# An antibody Fv against a cyanobacterial nucleotidyl transferase domain

A phenylalanine at the start of a helix sits between the antibody's heavy and light chains, touched by both. It belongs to the target, a polymerase nucleotidyl transferase domain-containing protein from Cyanobacteriota. Every structure and binding outcome described here is predicted by computation, not measured.

Target sequence: MMKNINEIRQVLSLQKQSLCENYQITEIGIFGSYARGEETEASDIDILVDYETAPTFIMLVELRDYLSQLFGLKVDIVTKNGLKPRIRDRVLSEAIYI

Starting Fv: VH: QITLKESGPTLVKPTQTLTLTCTFSGFSLSSPNVAVSWIRQPPGKALEWLASIFYNDRKRNNPSLKSRLTVTKDTSKNQVVLTMTNMDPVDTATYYCARMPGVSKDDPDSGIWGQGTLVTVSS VL: DIQMTQSPSSLSTSVGDRVTITCRASQDISDYLAWYQQKPGKAPKLLIYAADTLHSGVASRFSGSGSGTDFTFTISSLQPEDVATYFCQQLYSKSSTFGQGTKLEIK

This is the structural model for those sequences.
């Protein structure tokens, strides 16, 4: 399935409240190749999330799988606190929040 | 501070249903960051995840075993119950319940396992 | 299923030595990897999660690194109490899987 950044943003915006309630997150953003406009047909969708209470690995796996099915592409979920120091500033500066 | 303990029968005959109870303290399944999982380890073999249950009653079962597994909770008793049908000698293992690790650097209370209970399936 | 291939299967070395254990995933699992220590007759103890994050109360001689498919667990200076079997676990898929384990012994 073909997706561009604007299609991904629209879908996430429509579901933002449900996703935040069901998965214990307070913030959703897009980063990586889709946020930079560098995506290819094989590119993963990189999703940045934040929370007040840390989700379990299992809960984030369920969110990732749901979004992967929804978009028909591989989705990776990264939490703000889980960002590696080397990439943190770049990811936070490029993120497109929903 | 956080503890989990498995209880139930240690010997089960083939075809019988196994019911194991995980009783825990130091946390509540009503907390939104909590998931409890069942994992087993056959003697001398690798660990195998069986099922997970969340604060909001969402459940995940290992797809290779999913029709055999039911997981339920009793939040007021701090208990999670695993039911596994049609037991076979290959199901002989130590069964653990565990609070699964978080994905955040800020989750120090996760990743805690019970001591386990050996369940032997034989005639 | 995502297969986790752990190596070596066993290792015998001396107190004070640096120990390195690896896990390789059959597909990209990002950093969704945990390392456990298991002593005979005991439940696994979580040491490292998110590939490189030390769990609360774990000694600083333990560390982890890697992302994607190749992961490394290191003990910077082996202590006698570190004799155990060590496992990796991927938390990327719905069917979480574990490595076969590495039995660590002291000469």
């Amino acid at each position: 399935m073909m997706k561009n950044i604007n299609e991904i943003r629209q879908v996430l915006s429509l579901q933002k409240q449900s996703l935040c309630e069901n998965y214990q997150i307070t913030e959703i953003g897009i980063f990586g190749s889709y946020a930079r406009g560098e995506e290819t047909e094989a590119s993963d969708i990189d999703i940045l999330v934040d929370y007040e209470t840390a989700p379990t690995f299992i809960m984030l796996v369920e969110l990732r799988d749901y979004l992967s099915q929804l978009f028909g592409l591989k989705v990776d979920i990264v939490t703000k606190n889980g960002l590696k120091p080397r990439i943190r500033d770049r990811v936070l500066s490029e993120a497109i929040y929903i | 501070q956080i503890t989990l303990k498995e209880s139930g029968p240690t010997l089960v005959k083939p075809t019988q249903t196994l019911t194991l109870t995980c009783t825990f303290s130091g946390f509540s399944l009503s907390s939104p960051n909590v998931a409890v999982s069942w994992i087993r380890q056959p003697p001398g073999k690798a660990l195998e995840w069986l099922a997970s249950i969340f604060y909001n009653d969402r459940k995940r079962n290992n797809p290779s075993l999913k029709s055999r597994l039911t997981v339920t909770k009793d939040t007021s008793k701090n208990q999670v119950v695993l039911t596994m049908t049609n037991m076979d000698p290959v199901d002989t293992a130590t069964y653990y319940c565990a609070r699964m690790p978080g994905v955040s650097k800020d989750d120090p209370d996760s990743g805690i396992w019970g001591q386990g209970t050996l369940v032997t399936v034989s005639s | 299923d995502i297969q986790m291939t752990q190596s070596p299967s066993s290792l015998s070395t001396s107190v004070g030595d640096r120990v390195t254990i690896t896990c390789r995933a059959s597909q990209d699992i990002s950093d969704y990897l945990a390392w456990y220590q298991q002593k005979p007759g005991k439940a696994p103890k979580l040491l490292i999660y998110a590939a490189d994050t030390l769990h609360s109360g774990v000694a600083s001689r333990f560390s982890g690194s890697g992302s994607g498919t190749d992961f490394t667990f290191t003990i910077s200076s082996l202590q006698p109490e570190d004799v155990a079997t060590y496992f990796c676990q991927q938390l990327y898929s719905k069917s979480s899987t574990f490595g076969q384990g590495t039995k660590l012994e002291i000469k």

The prefixes H: and L: mark the binder's heavy and light chains, and target residues have no prefix. Numbering is sequential along each chain. The phenylalanine is Phe57, and its helix continues through hydrophobic Ile58, Met59, Leu60 and Val61 to charged Glu62, Arg64 and Asp65. A loop containing Thr53 to Thr56 precedes it. Each mutant is made from, and compared with, the best design so far, called the incumbent.

## The light chain at Arg64

The first mutant carries L:Tyr92Arg in CDR-L3. The tyrosine lies against Arg64, hydrogen-bonds to it through its own backbone, and also hydrogen-bonds to Asp76. The substitution is predicted to weaken binding. The mutant cannot be placed reliably on the target, so its contacts offer no explanation, though a positive charge beside Arg64 is plausibly unfavorable.

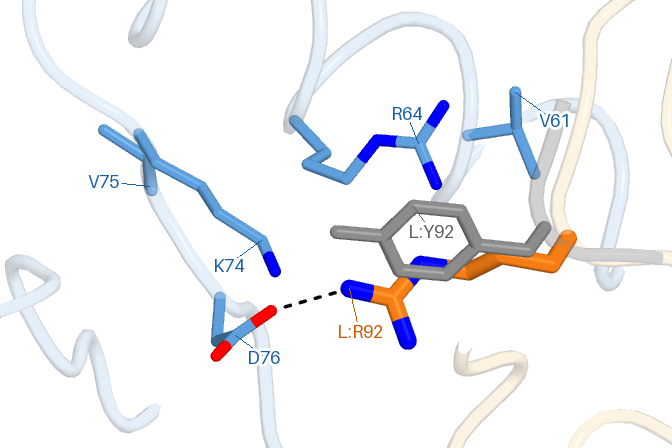
L:Tyr92Arg, with the old side chain in gray, the new one in orange, and target residues including Arg64, Lys74 and Asp76 in blue. These views use one predicted model apiece and draw its polar contacts as dashes; the text goes by what most predictions agree on, which may be fewer bonds.

## CDR-H3 at Phe57 and the preceding loop

H:Pro101Ile replaces a proline that rests on Phe57 and shares a main-chain hydrogen bond with it. This mutant ranks better and becomes the incumbent. Isoleucine keeps both interactions, while H:Asn33 gains a hydrogen bond to the Ala54 backbone and L:Lys94 replaces H:Phe54 against Glu62. Removing the proline ring may let the loop settle while retaining a modest hydrophobic side chain.

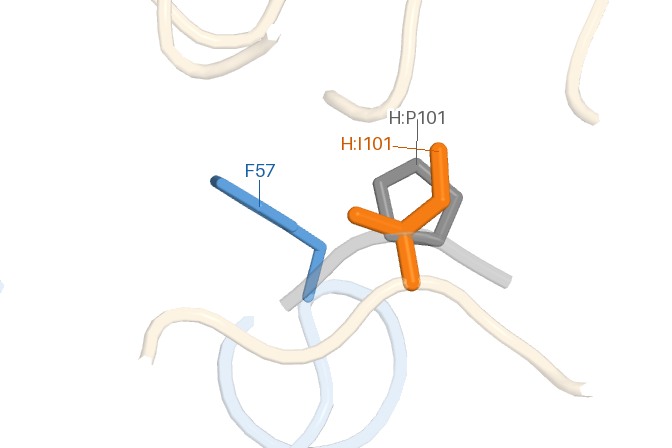
H:Pro101Ile beside the target's Phe57.

At the same position, H:Ile101Trp exchanges that isoleucine, with its hold on Phe57, for a large aromatic residue. The change is predicted to destabilize the complex, so isoleucine stays. Tryptophan only grazes Phe57, the main-chain bond disappears and the Fv shifts. H:Phe54 and H:Tyr55 now reach Thr56, but H:Asn33 loses its bonds to the Thr53 and Ala54 backbones. The indole is probably too bulky here.

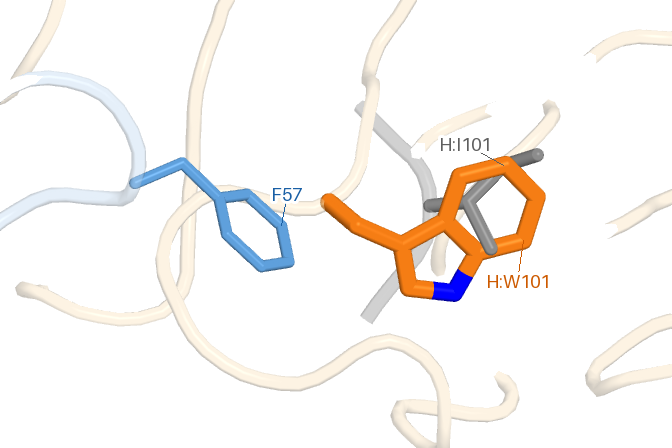
H:Ile101Trp near Phe57, with the previous binder superimposed on the new pose.

Next door, H:Gly102Thr adds a side chain where glycine merely skims Pro55, Thr56 and Phe57. It is predicted to strengthen binding greatly and is carried forward. Threonine nestles against Ala54, Pro55 and Thr56, and H:Lys105 gains a hydrogen bond to the Asn81 backbone, although H:Ile101 loses its bond to Phe57. Filling empty space and restraining a flexible loop likely outweigh that loss.

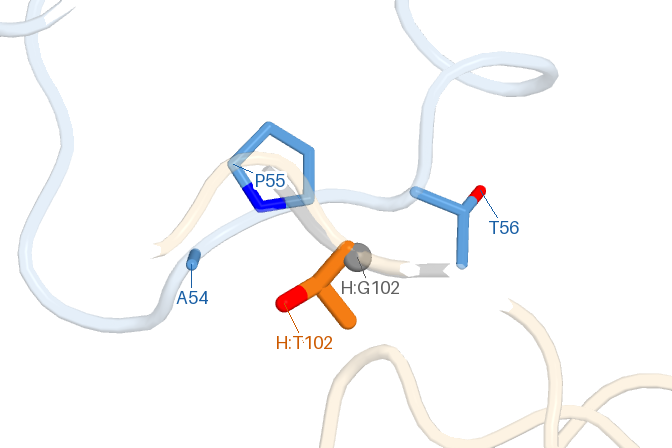
H:Gly102Thr with Ala54, Pro55 and Thr56.

## Light-chain aromatics along the helix

L:Tyr92Phe removes the hydroxyl from the tyrosine lying against Arg64. Predicted binding is essentially unchanged, and the incumbent keeps tyrosine. Phenylalanine preserves both the packing and the backbone hydrogen bond to Arg64, suggesting that the hydroxyl contributes little.

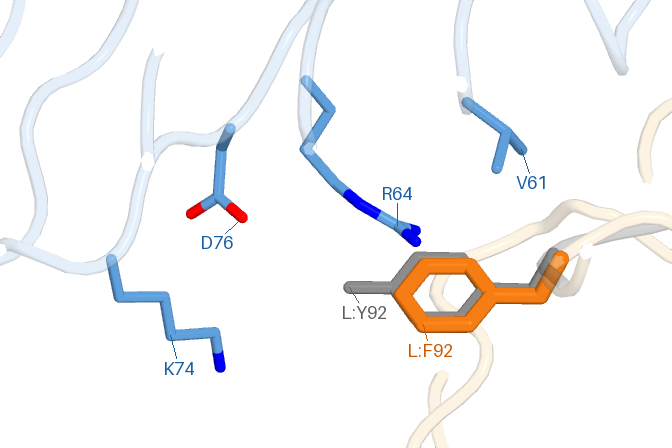
L:Tyr92Phe among Val61, Arg64, Lys74 and Asp76.

In CDR-L1, L:Tyr32Trp enlarges a ring that touches Phe57 and Val61. The mutant outperforms the incumbent in silico and takes its place. Tryptophan retains those contacts and extends to Leu60, while L:Lys94 settles against Asp65. The broader ring probably buries more of the helix's hydrophobic face.

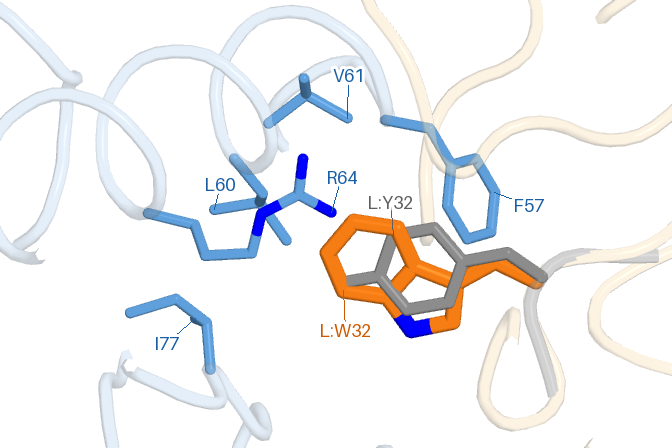
L:Tyr32Trp with target residues including Phe57, Leu60 and Val61.

## The heavy chain around Ala54, Gln24, Glu62 and Asn81

H:Thr102Gln puts a longer polar side chain where threonine meets Ala54, Pro55 and Thr56. The two designs rank about equally, and threonine remains. Glutamine contacts Ala54 and Pro55 and hydrogen-bonds to the Ala54 backbone. That gain may be offset elsewhere, as H:Asn33 parts from Gln24, H:Val103 from Tyr51 and H:Lys105 from Asn81.

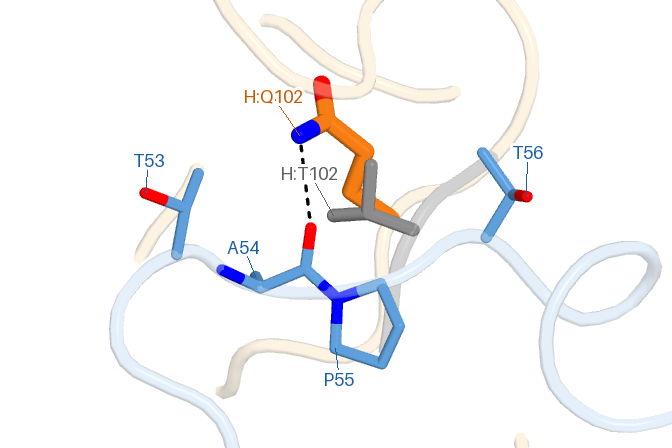
H:Thr102Gln along the target loop from Thr53 to Thr56.

In CDR-H2, H:Tyr55Trp replaces a tyrosine that leans on Gln24. The predicted stability of the complex hardly moves, so the incumbent stands. Tryptophan touches Met59 as well as Gln24, a reminder that added contact need not bring a net gain.

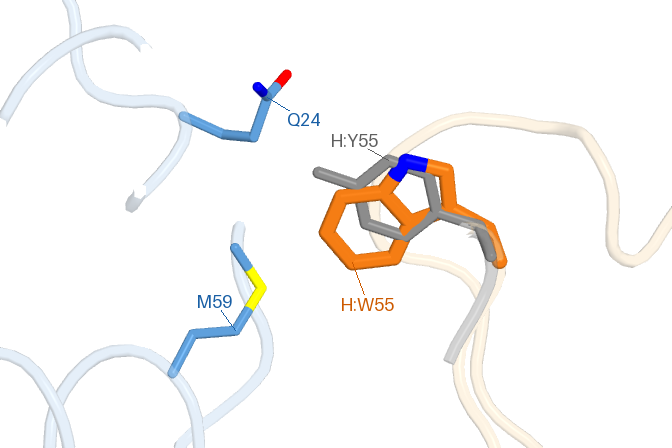
H:Tyr55Trp beside Gln24 and Met59.

H:Arg60Asn, also in CDR-H2, removes an arginine that forms a salt bridge with Glu62. This mutant performs comparably in silico and is not adopted. Asparagine hydrogen-bonds to the same glutamate, while L:Lys94 loses its hold on Asp65. A neutral donor appears to be an adequate partner for Glu62.

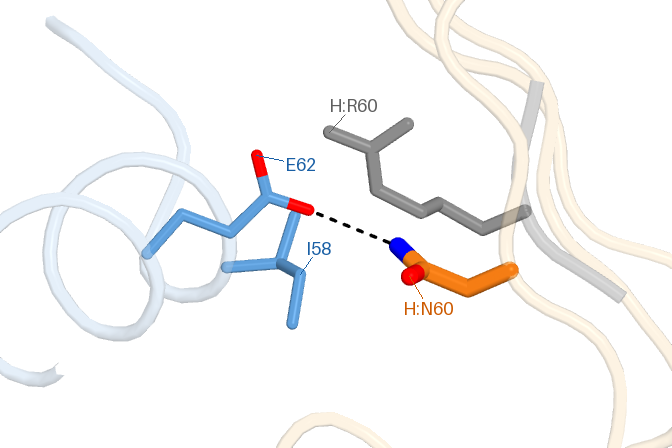
H:Arg60Asn with Ile58 and Glu62.

Nearby, H:Arg58Tyr changes an arginine that by now only brushes Asn22 and Glu62. The ranking is much the same, and arginine is retained. Tyrosine lies against Glu62 and hydrogen-bonds to it, and L:Lys94 gains a salt bridge there too. The contacts do not explain why these additions bring no benefit.

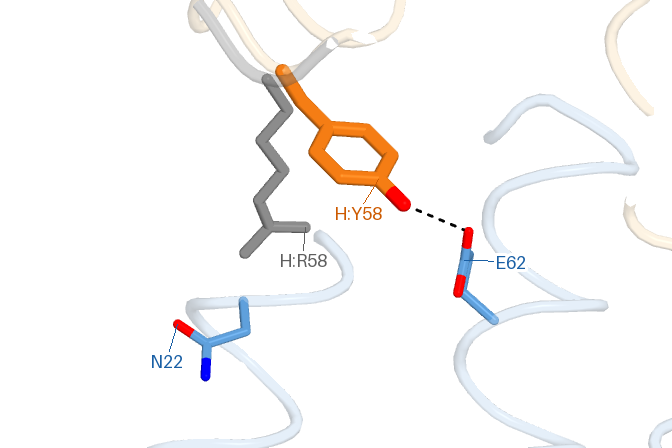
H:Arg58Tyr near Asn22 and Glu62.

Back in CDR-H3, H:Lys105Thr shortens the lysine that hydrogen-bonds to the Asn81 backbone. Little effect on binding is predicted, and lysine stays. Threonine finds no lasting contact with the target, so the lysine's bond is probably worth little, as is common where water competes for polar groups.

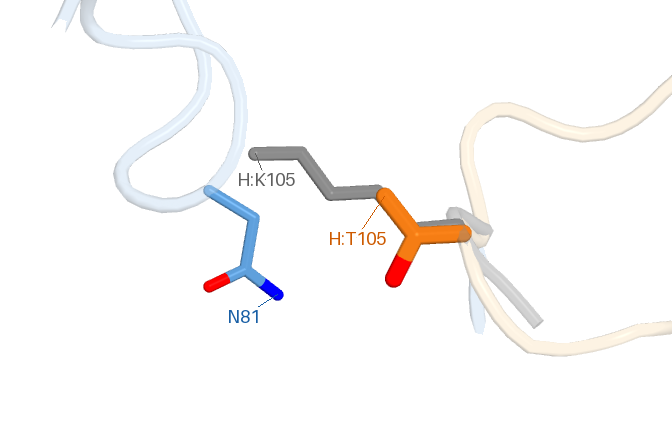
H:Lys105Thr and the target's Asn81.

## CDR-L3 and CDR-L1 from Phe57 to Asp65

L:Lys94Ile replaces a CDR-L3 lysine that touches Ile58 and forms a salt bridge with Asp65. The mutant ranks level with the incumbent and is set aside. Isoleucine rests against Glu62 instead. The salt bridge seems dispensable, consistent with its loss at no evident cost in H:Arg60Asn.

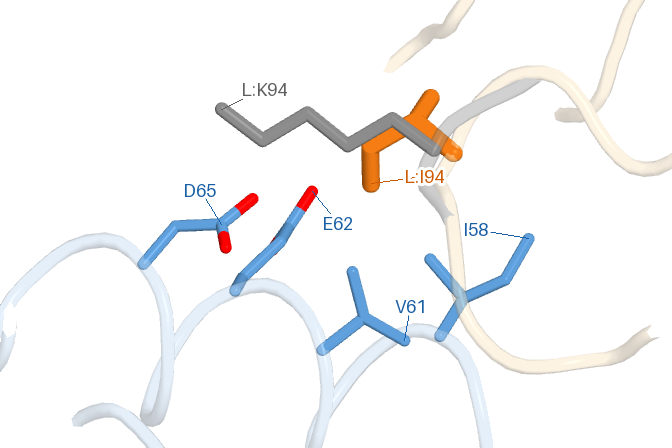
L:Lys94Ile among Ile58, Val61, Glu62 and Asp65.

L:Tyr92Leu puts a branched aliphatic residue in place of the tyrosine that flanks Arg64 and bonds to it through the backbone. It is predicted to impair binding severely and is dropped. Leucine still touches Arg64, but the hydrogen bond is gone, as are the contacts of L:Lys94 with Asp65. Since phenylalanine is tolerated while arginine and leucine are not, an aromatic ring likely holds this loop in position.

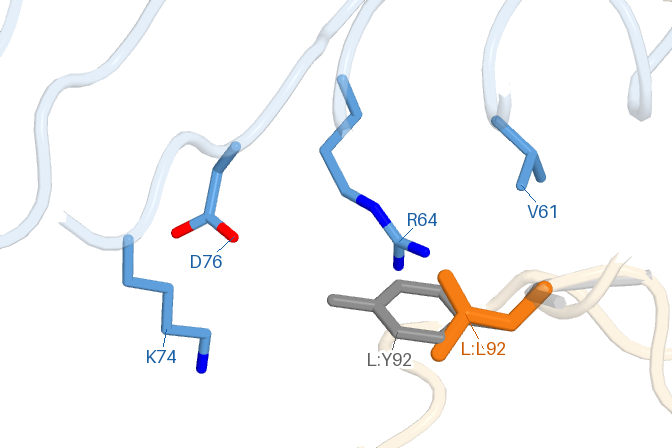
L:Tyr92Leu with Val61, Arg64, Lys74 and Asp76.

L:Trp32Gln swaps the indole spanning Phe57, Leu60 and Val61 for a flexible amide. In silico the mutant underperforms, leaving tryptophan in place. Glutamine reaches only Phe57, although L:Asp31 gains packing against Lys84. As in the comparison with tyrosine, coverage of the hydrophobic patch appears to matter.

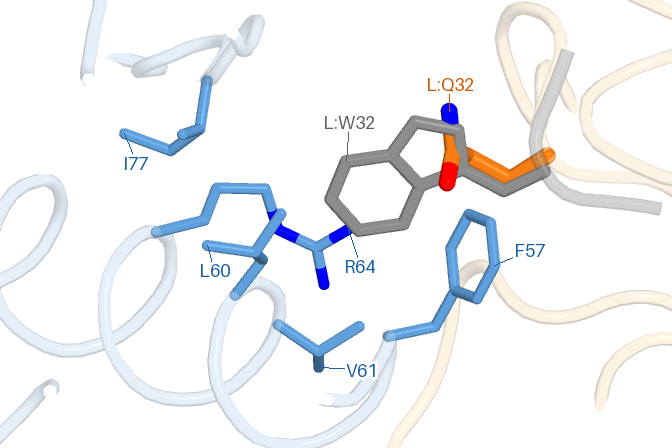
L:Trp32Gln with target residues including Phe57, Leu60 and Val61.

In CDR-L3, L:Ser93Pro alters a serine that makes only glancing contact with Ile58 and Val61. This mutant ranks far worse, and serine is kept. Proline meets Ile58 and L:Tyr92 gains contact with Val61, but that tyrosine's backbone bond to Arg64 is lost, and L:Lys94 leaves Asp65. Proline's restricted geometry probably distorts the loop, so even a residue with little contact can matter through its neighbors.

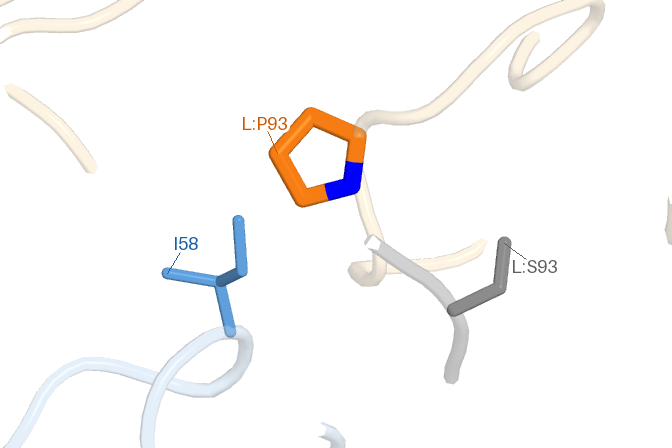
L:Ser93Pro near Ile58, with the previous binder superimposed on the new pose.

## The interface as a whole

The best design combines H:Pro101Ile, H:Gly102Thr and L:Tyr32Trp. It ranks far better than the starting Fv, and its interface is predicted with confidence.

Final Fv: VH: QITLKESGPTLVKPTQTLTLTCTFSGFSLSSPNVAVSWIRQPPGKALEWLASIFYNDRKRNNPSLKSRLTVTKDTSKNQVVLTMTNMDPVDTATYYCARMITVSKDDPDSGIWGQGTLVTVSS VL: DIQMTQSPSSLSTSVGDRVTITCRASQDISDWLAWYQQKPGKAPKLLIYAADTLHSGVASRFSGSGSGTDFTFTISSLQPEDVATYFCQQLYSKSSTFGQGTKLEIK

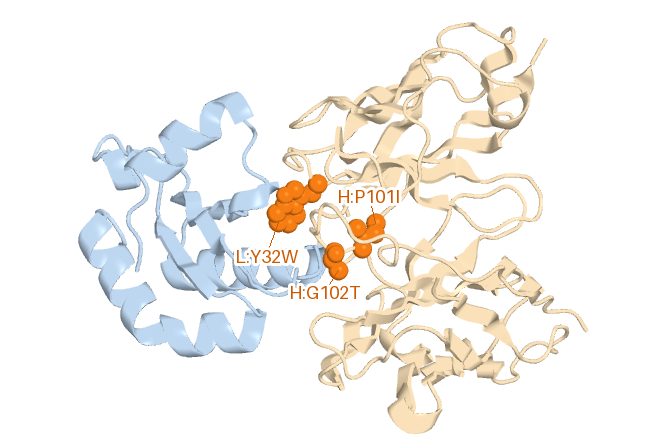
The final complex, with the target in pale blue, the binder in pale orange and the side chains that differ from the start as orange spheres.

The predictions favor a hydrophobic enclosure for Phe57, built from H:Ile101, H:Val103, L:Trp32, L:Tyr49 and L:Leu91, with H:Phe54 and H:Met100 covering Ile58. They prefer a medium-sized aliphatic side chain at H:101 and a broad aromatic one at L:32. Against the preceding target loop, where H:Asn33 and H:Val103 hydrogen-bond to the backbone, H:102 benefits from a side chain, with threonine and glutamine serving about equally. Beside Arg64, L:92 calls for an aromatic ring, with or without a hydroxyl.

The surrounding positions H:55, H:58, H:60, H:105 and L:94 each tolerate the substitution tried without predicted gain, while the salt bridges from L:Asp31 and L:Asp52 to Lys84 remain untested. The predictions disfavor tryptophan's bulk at H:101, glycine at H:102, loss of the ring at L:32 or L:92, and proline at L:93.